The target is a YCII-related domain-containing protein from Actinomycetes, possibly a single domain of it.

Target sequence: MSLNSASPSIGRRLFAGQAFVLLVEYTAPLERIDELLDAHRAWLDSHFADGTFLVSGPRVPREGGTILATGESRSQLEQVICHDPFVQAGAARYQIVEFTPTRGPYA

Starting nanobody, numbered sequentially along the chain: QVQLVESGGGLVQSGDSLRLSCTASGRTSGIILMGWYRQAPGKRRELVADILGNRRINYADSVKGRFTISRDNTKDTVYLQMNSLKPEDTAVYYCNAVTSYGLTEYWGKGTQVTVSS

Computed backbone of the complex, before any changes:
Amino acid sequence: MSLNSASPSIGRRLFAGQAFVLLVEYTAPLERIDELLDAHRAWLDSHFADGTFLVSGPRVPREGGTILATGESRSQLEQVICHDPFVQAGAARYQIVEFTPTRGPYA
Amino acid sequence: QVQLVESGGGLVQSGDSLRLSCTASGRTSGIILMGWYRQAPGKRRELVADILGNRRINYADSVKGRFTISRDNTKDTVYLQMNSLKPEDTAVYYCNAVTSYGLTEYWGKGTQVTVSS
Repeated sequence: MSLNSASPSIGRRLFAGQAFVLLVEYTAPLERIDELLDAHRAWLDSHFADGTFLVSGPRVPREGGTILATGESRSQLEQVICHDPFVQAGAARYQIVEFTPTRGPYA
Repeated sequence: QVQLVESGGGLVQSGDSLRLSCTASGRTSGIILMGWYRQAPGKRRELVADILGNRRINYADSVKGRFTISRDNTKDTVYLQMNSLKPEDTAVYYCNAVTSYGLTEYWGKGTQVTVSS
């Protein structure tokens, strides 16, 4: 945080030293995922608006999704995730990967 | 594109208060960070305060307890309430915004704040 903080990088401002990758794996057929997609996107949009989510997209191949997030803790993210309509319907499960950004233009 | 327009700068005396405003226009729906930087003559530009979304606020140590940042997303506007001003706060204050697409930074032209003793 030291001598380089006079003009912090965008990454420092976004992540405050912690970042999360939320790995979404579909556990239901794509037809069921598509039925839930509008509700899932509304949930995503609320967390883009509050600054928790920074970018998301479907995996290639379309077996799930990925969300780049920031937050105060893993447990905060767990509370956010439990309200995902995919999770509430039993149609997806999550893995949370926490990391400290240390290198790159966004660290 | 995003345009940022600051207002509220001026000349005040030590101990006075001043409120800066910055309104964004253009493609504002993608703005995720807004904030204020300042630059005094001969010094590096420094982050004064910023706000991520509508919840995470950060302040420089030198202004904690005296300055308050707030954001009205319905007006695409960020404010900096500056209380107990000191001559050391004299600087050009710049509005800054960062968009989620490309993490592109936008800057205002700046507004001068001068605090006389």

All structures and changes in binding described here were computed, and none was measured.

## Step 1: N96L

The starting nanobody, the first reference, had no reliably modelled position on the target, so N96 in CDR3 had no known partners. Replacing it with leucine decreased predicted affinity. The binding mode stayed uncertain, leaving no contacts to explain the decline.

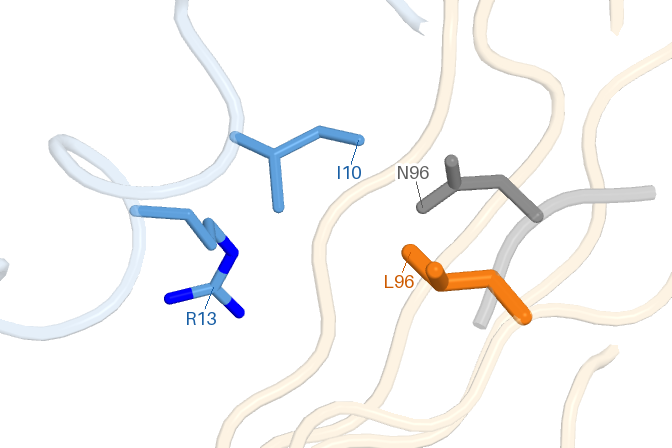
N96L near target I10 and R13, with the old side chain gray, the new one orange and the target's residues blue. In every panel, a dashed line is a polar contact in that particular model; the text goes by what most predictions agree on, which may be fewer bonds.

## Step 2: G53F/R56L

Two CDR2 residues, also without known partners, became hydrophobic. The predicted effect was negative. No dependable complex emerged, and neither replacement could be singled out.

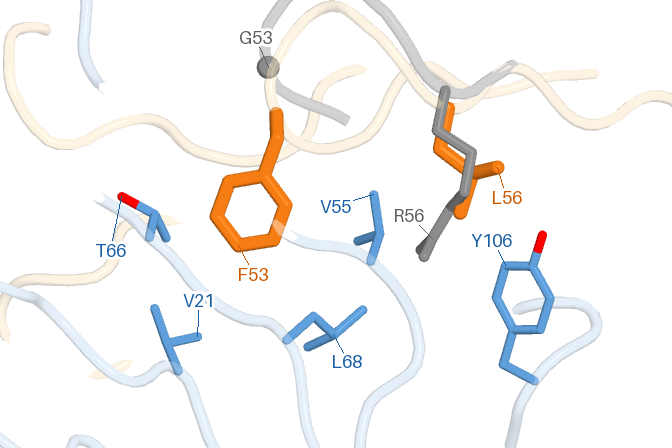
G53F/R56L near target V21, V55, T66, L68 and Y106, with the old binder laid onto the new pose.

## Step 3: L52Y/G53A/L103G

This step enlarged two CDR2 residues and removed a CDR3 side chain, again at positions with unknown contacts. It was predicted to be damaging, and the placement remained too doubtful to say why.

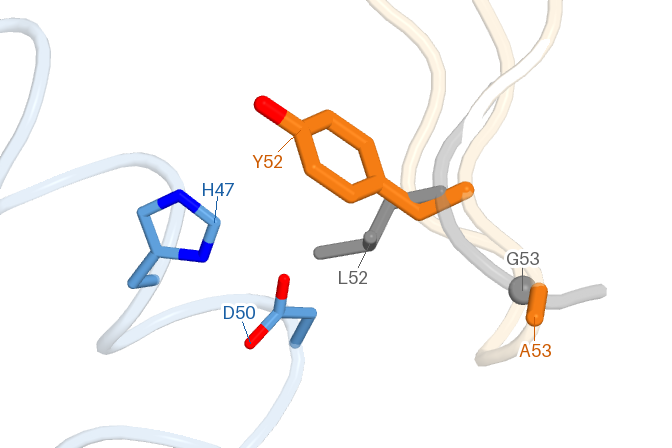
L52Y/G53A near target H47 and D50, with the old binder laid onto the new pose.

## Step 4: L33E

L33 in CDR1, which had no assigned partner, became negatively charged. Predicted affinity decreased. The nanobody still found no settled position, so the cause was unclear.

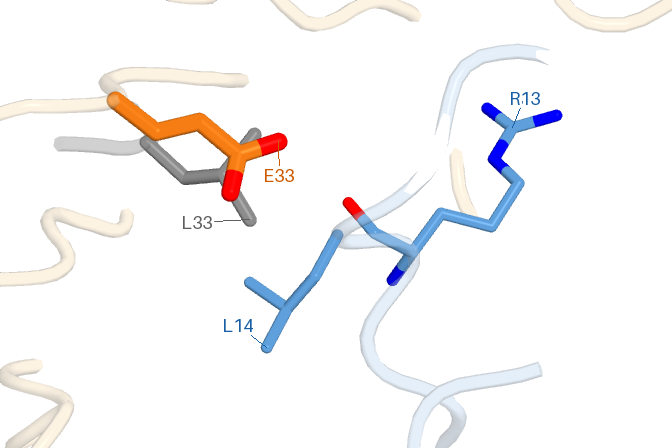
L33E beside target R13 and L14.

## Step 5: N54T/Y101R

N54 in CDR2 and Y101 in CDR3, neither with established contacts, were replaced together. The predicted effect was positive, and this design became the reference.

A defined complex now appeared, in which T54 grazed target D50 and R101 made no lasting contact. So little direct contact suggests an indirect benefit, perhaps through loop shape, that cannot be assigned to either replacement.

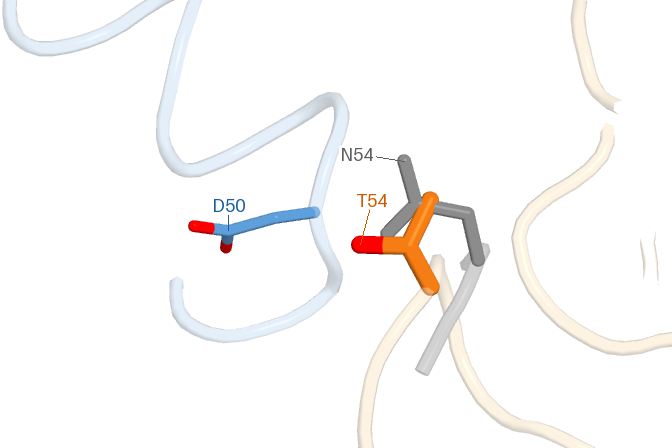
N54T beside target D50.

## Step 6: G53P/L103T

Binder G53 brushed target A49, D50 and G51, while binder L103 rested against target I10, L14 and Y106. Replacing both decreased predicted affinity sharply.

The defined pose disappeared. Proline may have restricted a turn that needed glycine's flexibility, or threonine may have suited the hydrophobic patch poorly.

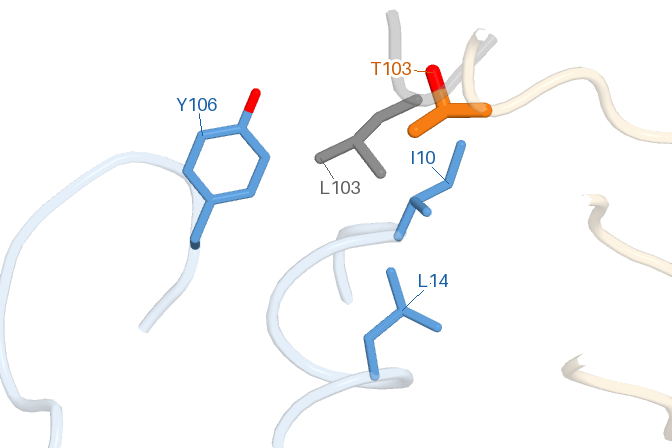
L103T beside target I10, L14 and Y106.

## Step 7: V98Q

V98 in CDR3 sat against target I10. Glutamine there was predicted to be highly damaging, and the complex could no longer be placed reliably. A longer, polar side chain was probably a poor substitute in a compact hydrophobic contact.

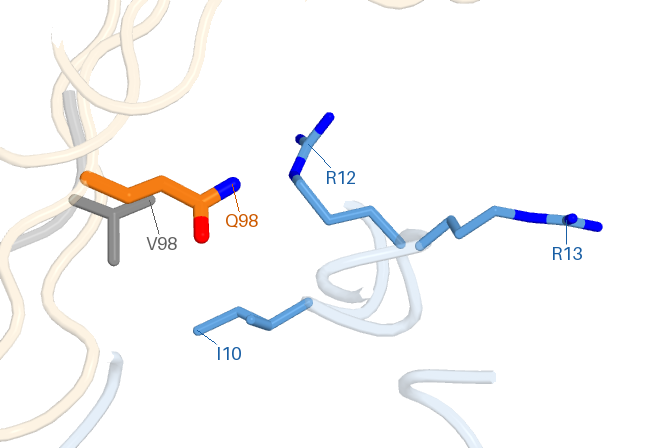
V98Q beside target I10, R12 and R13.

## Step 8: L52P/R55F

In CDR2, L52 touched target L14 and G51, and R55 formed a salt bridge with target D50. The predicted effect of replacing both was negative.

The binding mode became uncertain. Proline could have distorted the start of the loop, although its effect was not separated from that of phenylalanine.

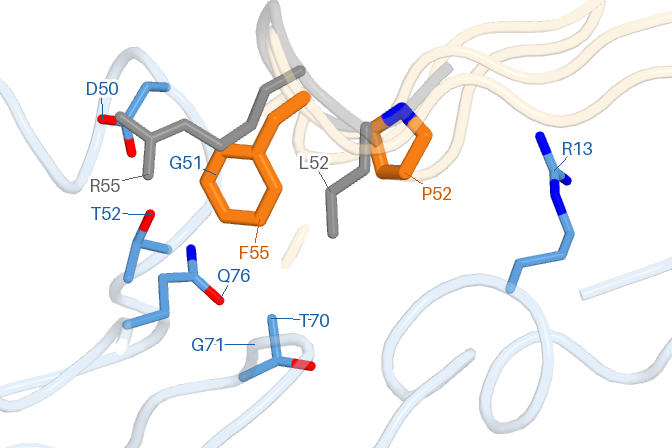
L52P/R55F near target R13, D50, G51, T52 and T70.

## Step 9: R55G

This replacement removed the side chain that paired with target D50. It was predicted to be tolerated, with about the same affinity, and the reference was kept.

G55 made no persistent contact. Binder L52 left target G51, while binder I32 and L33 reached target G51 and L14, respectively. The salt bridge seemed dispensable, perhaps because these contacts compensated.

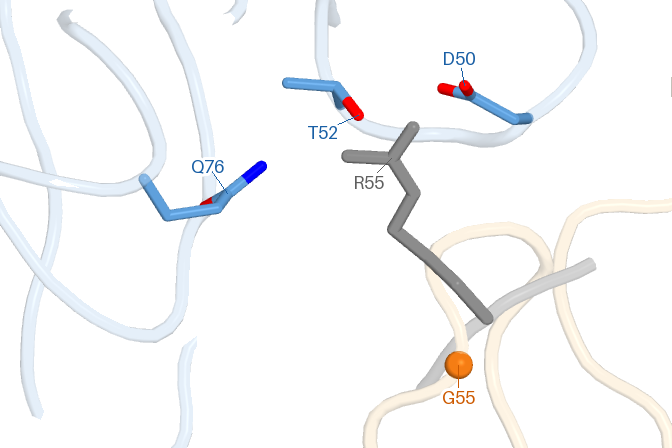
R55G near target D50, T52 and Q76.

## Step 10: R55W

The same arginine, partner of target D50, was exchanged for tryptophan. Predicted affinity increased, making this the new reference.

The pose shifted. W55 hydrogen-bonded to the backbone of target D50 and lay across target T70, G71 and E72, while binder I32 met target G51. Tryptophan offers both a broad ring and a hydrogen-bond donor, which probably suited this surface.

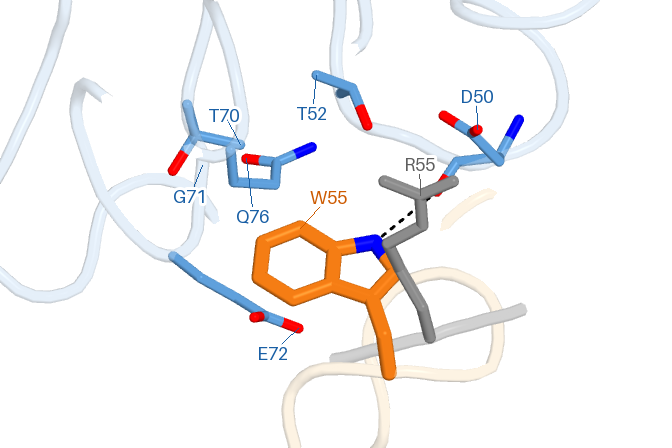
R55W beside target D50, T52, T70, G71 and E72.

## Step 11: L52V

Binder L52, now resting on target G51, was shortened to valine. The replacement was predicted to be damaging.

V52 contacted target L14 instead. Binder T54 gained a backbone hydrogen bond with target D50, but framework E46 lost target A6. The smaller residue may have fitted this particular pose less well, though the contacts gave no clear explanation.

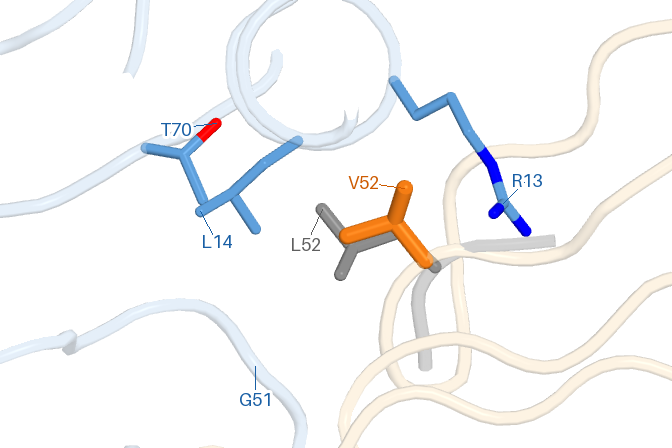
L52V near target R13, L14, G51 and T70.

## Step 12: N58E/G102R

N58 in CDR2 touched target L3, whereas G102 in CDR3 had no regular partner. Replacing both left predicted affinity essentially unchanged, and the reference stood.

E58 reached target M1 as well as L3, and binder Y59 formed a backbone hydrogen bond with that leucine. R102 stayed unengaged, and binder I32 lost target G51, possibly offsetting the gains.

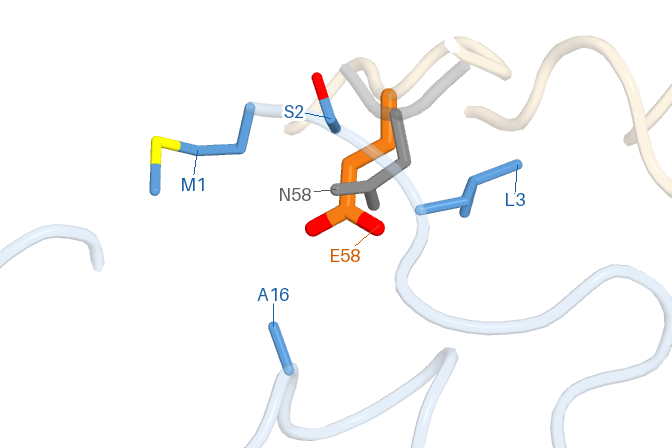
N58E near target M1, S2, L3 and A16.

## Step 13: N58E/S100L

Binder N58, against target L3, again became glutamate, this time alongside a replacement of S100, a CDR3 residue without stable contacts. The pair was predicted to be advantageous and became the reference.

E58 again touched target M1 and L3, and L100 skimmed target F48 and L54. Binder T54 settled against target D50 with a backbone hydrogen bond, and W55 added a hydrogen bond to target T52. Comparison with step 12 points toward leucine beside a hydrophobic patch, but neither replacement was tested alone.

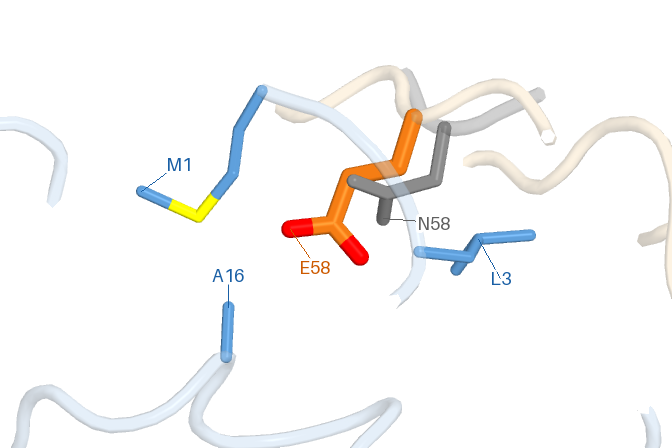
N58E beside target M1, L3 and A16.

## Step 14: G30F/L52F

G30 in CDR1 had no consistent contact, and L52 in CDR2 leaned on target L14. With phenylalanine at both positions, the predicted effect was strongly negative.

No reliable pose survived. A ring at 52 may have crowded the interface, or losing glycine may have reshaped CDR1.

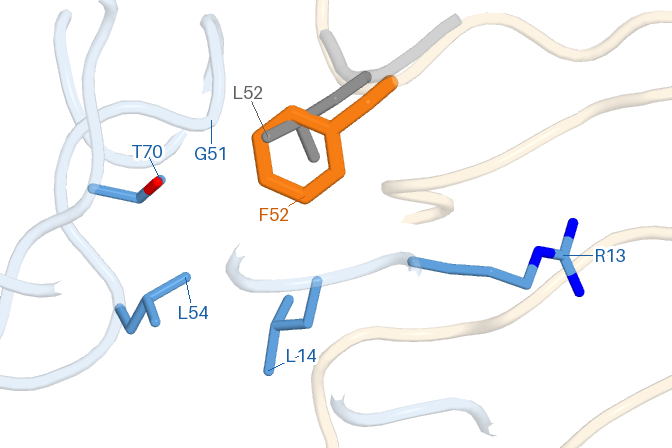
L52F near target R13, L14, G51, L54 and T70.

## Step 15: W55R

Binder W55 hydrogen-bonded to target T52 and the D50 backbone, and covered target T70, G71 and E72. Restoring arginine caused a large decrease in predicted affinity.

The nanobody moved. R55 lay against target A49 and D50, forming a salt bridge with D50 and hydrogen bonds to the S46 and A49 backbones. Binder E58 paired with target R13, but binder R56 came close to that same positive charge. Binder L33, Y37 and R45 lost their links to target L14, R13 and S7, respectively. In this setting, the new polar contacts apparently could not make up for the losses and the repulsion.

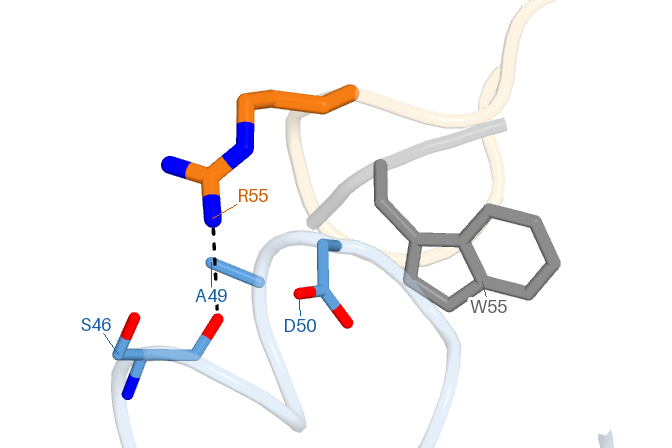
W55R near target S46, A49 and D50, with the old binder laid onto the new pose.

## Step 16: G35I/Y59M

G35 in CDR1 lightly contacted target R13, and Y59 in CDR2 shared a backbone hydrogen bond with target L3. Their joint replacement was predicted to be very damaging.

I35 only grazed target I10, and M59 disengaged. Binder L33, R45 and E46 lost contact with target L14, S7 and A6, respectively. Added bulk at 35 may have pushed the surfaces apart, though Y59M could also have contributed.

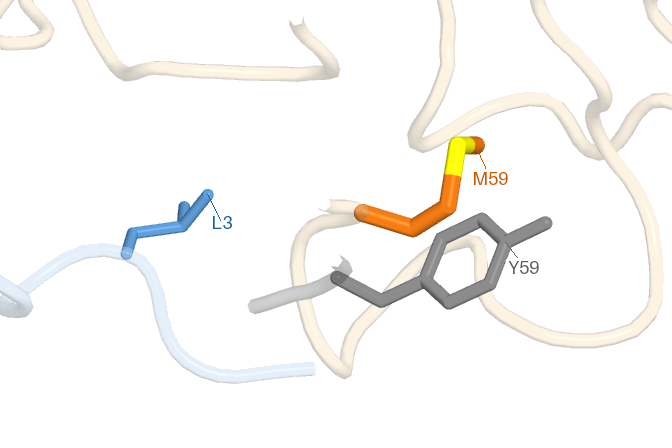
Y59M beside target L3.

## Step 17: G53R/V98D

Charges were introduced at binder G53, which brushed target D50 and G51, and binder V98, which sat against target I10. Predicted affinity fell steeply.

The pose became unreliable. As in step 7, a polar residue facing I10 was a plausible cause, but arginine might also have crowded CDR2.

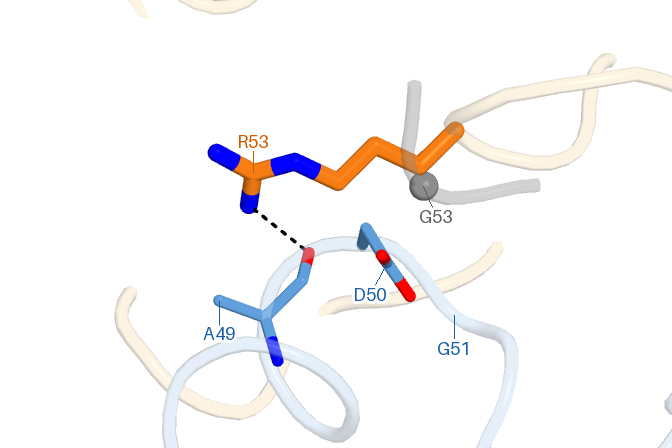
G53R near target A49, D50 and G51.

## Step 18: G53L/E58D/L103M

Binder G53 lay just within reach of target D50 and G51, E58 touched target M1 and L3, and L103 met target I10, L14 and Y106. The predicted effect of the three replacements was negative.

L53 pressed against target D50 and G51, D58 kept glutamate's partners, and M103 retained only target I10 and Y106. Binder L52 lost target L14, and binder T54 lost its hold on target D50. Leucine at 53 may have displaced its neighbours, although it was not tested separately.

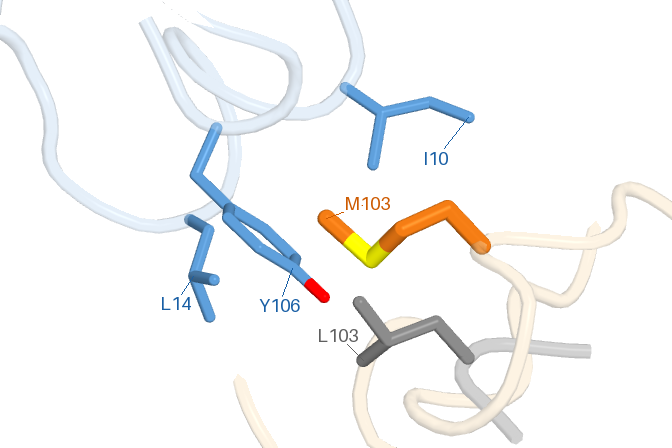
L103M near target I10, L14 and Y106.

## Step 19: L52V/W55R/L103I

Binder L52 touched target L14, while W55 bonded to target D50 and T52 and spanned T70 to E72. Binder L103 contacted target I10, L14 and Y106. Replacing all three was predicted to be advantageous, giving a new reference.

The pose shifted again. V52 met target G51, R55 lay against target A49 and D50, and I103 had no lasting contact. Binder T54 left target D50, and both T54 and R55 made backbone hydrogen bonds with target A49. Binder R56 gave up target F15 and bonded to the G51 backbone, while binder Y37 settled against target R13.

L52V and W55R had each lowered predicted affinity alone in earlier references. The combination probably allowed a different fit, for which no single replacement can take the credit.

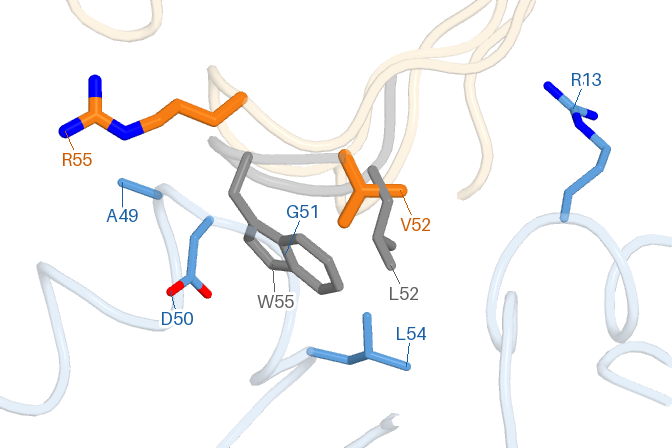
L52V/W55R near target R13, A49, D50, G51 and L54, with the old binder laid onto the new pose.

## What the predictions favor

The design from step 19 was the best overall, with a confidently modelled interface and far higher predicted affinity than the start. It carried L52V/N54T/N58E/S100L/Y101R/L103I, with position 55 back at arginine.

Final sequence: QVQLVESGGGLVQSGDSLRLSCTASGRTSGIILMGWYRQAPGKRRELVADIVGTRRIEYADSVKGRFTISRDNTKDTVYLQMNSLKPEDTAVYYCNAVTLRGITEYWGKGTQVTVSS

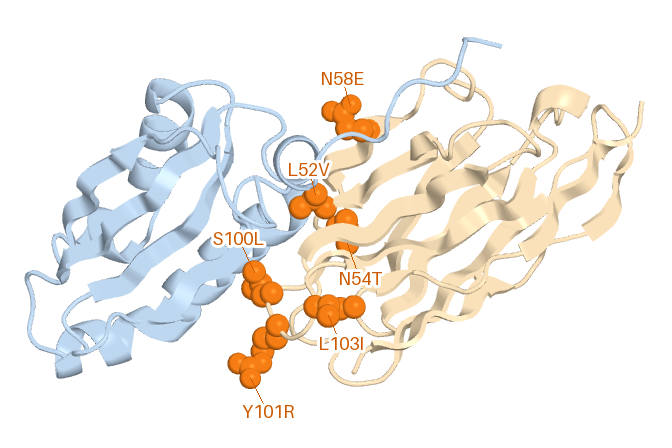
The final complex, with the target pale blue, the binder pale orange and side chains that differ from the start shown as orange spheres.

The predictions favor surrounding target R13 with acidic and hydrogen-bonding side chains: binder D50 and E105 supplied salt bridges, and Y37 and N96 supplied hydrogen bonds. The hydrophobic surface called for aliphatic partners, with binder I32 and L33 on target L14, V98 on I10 and Y106, L100 on V55, and L47 on P8. Binder T104 also covered target I10, P105 and Y106.

Target backbone provided further anchors. Binder T54 and R55 bonded to A49, and R56 to R13, L14 and G51. Position 55 depended on the pose, with tryptophan favored in one arrangement and arginine only alongside V52 and I103.

The predictions argue against polar residues at binder 98, acid at 33 and leucine at 96. They also suggest keeping glycine at 35 and 53 and avoiding aromatics or proline at 52, though those replacements were only tried in combination.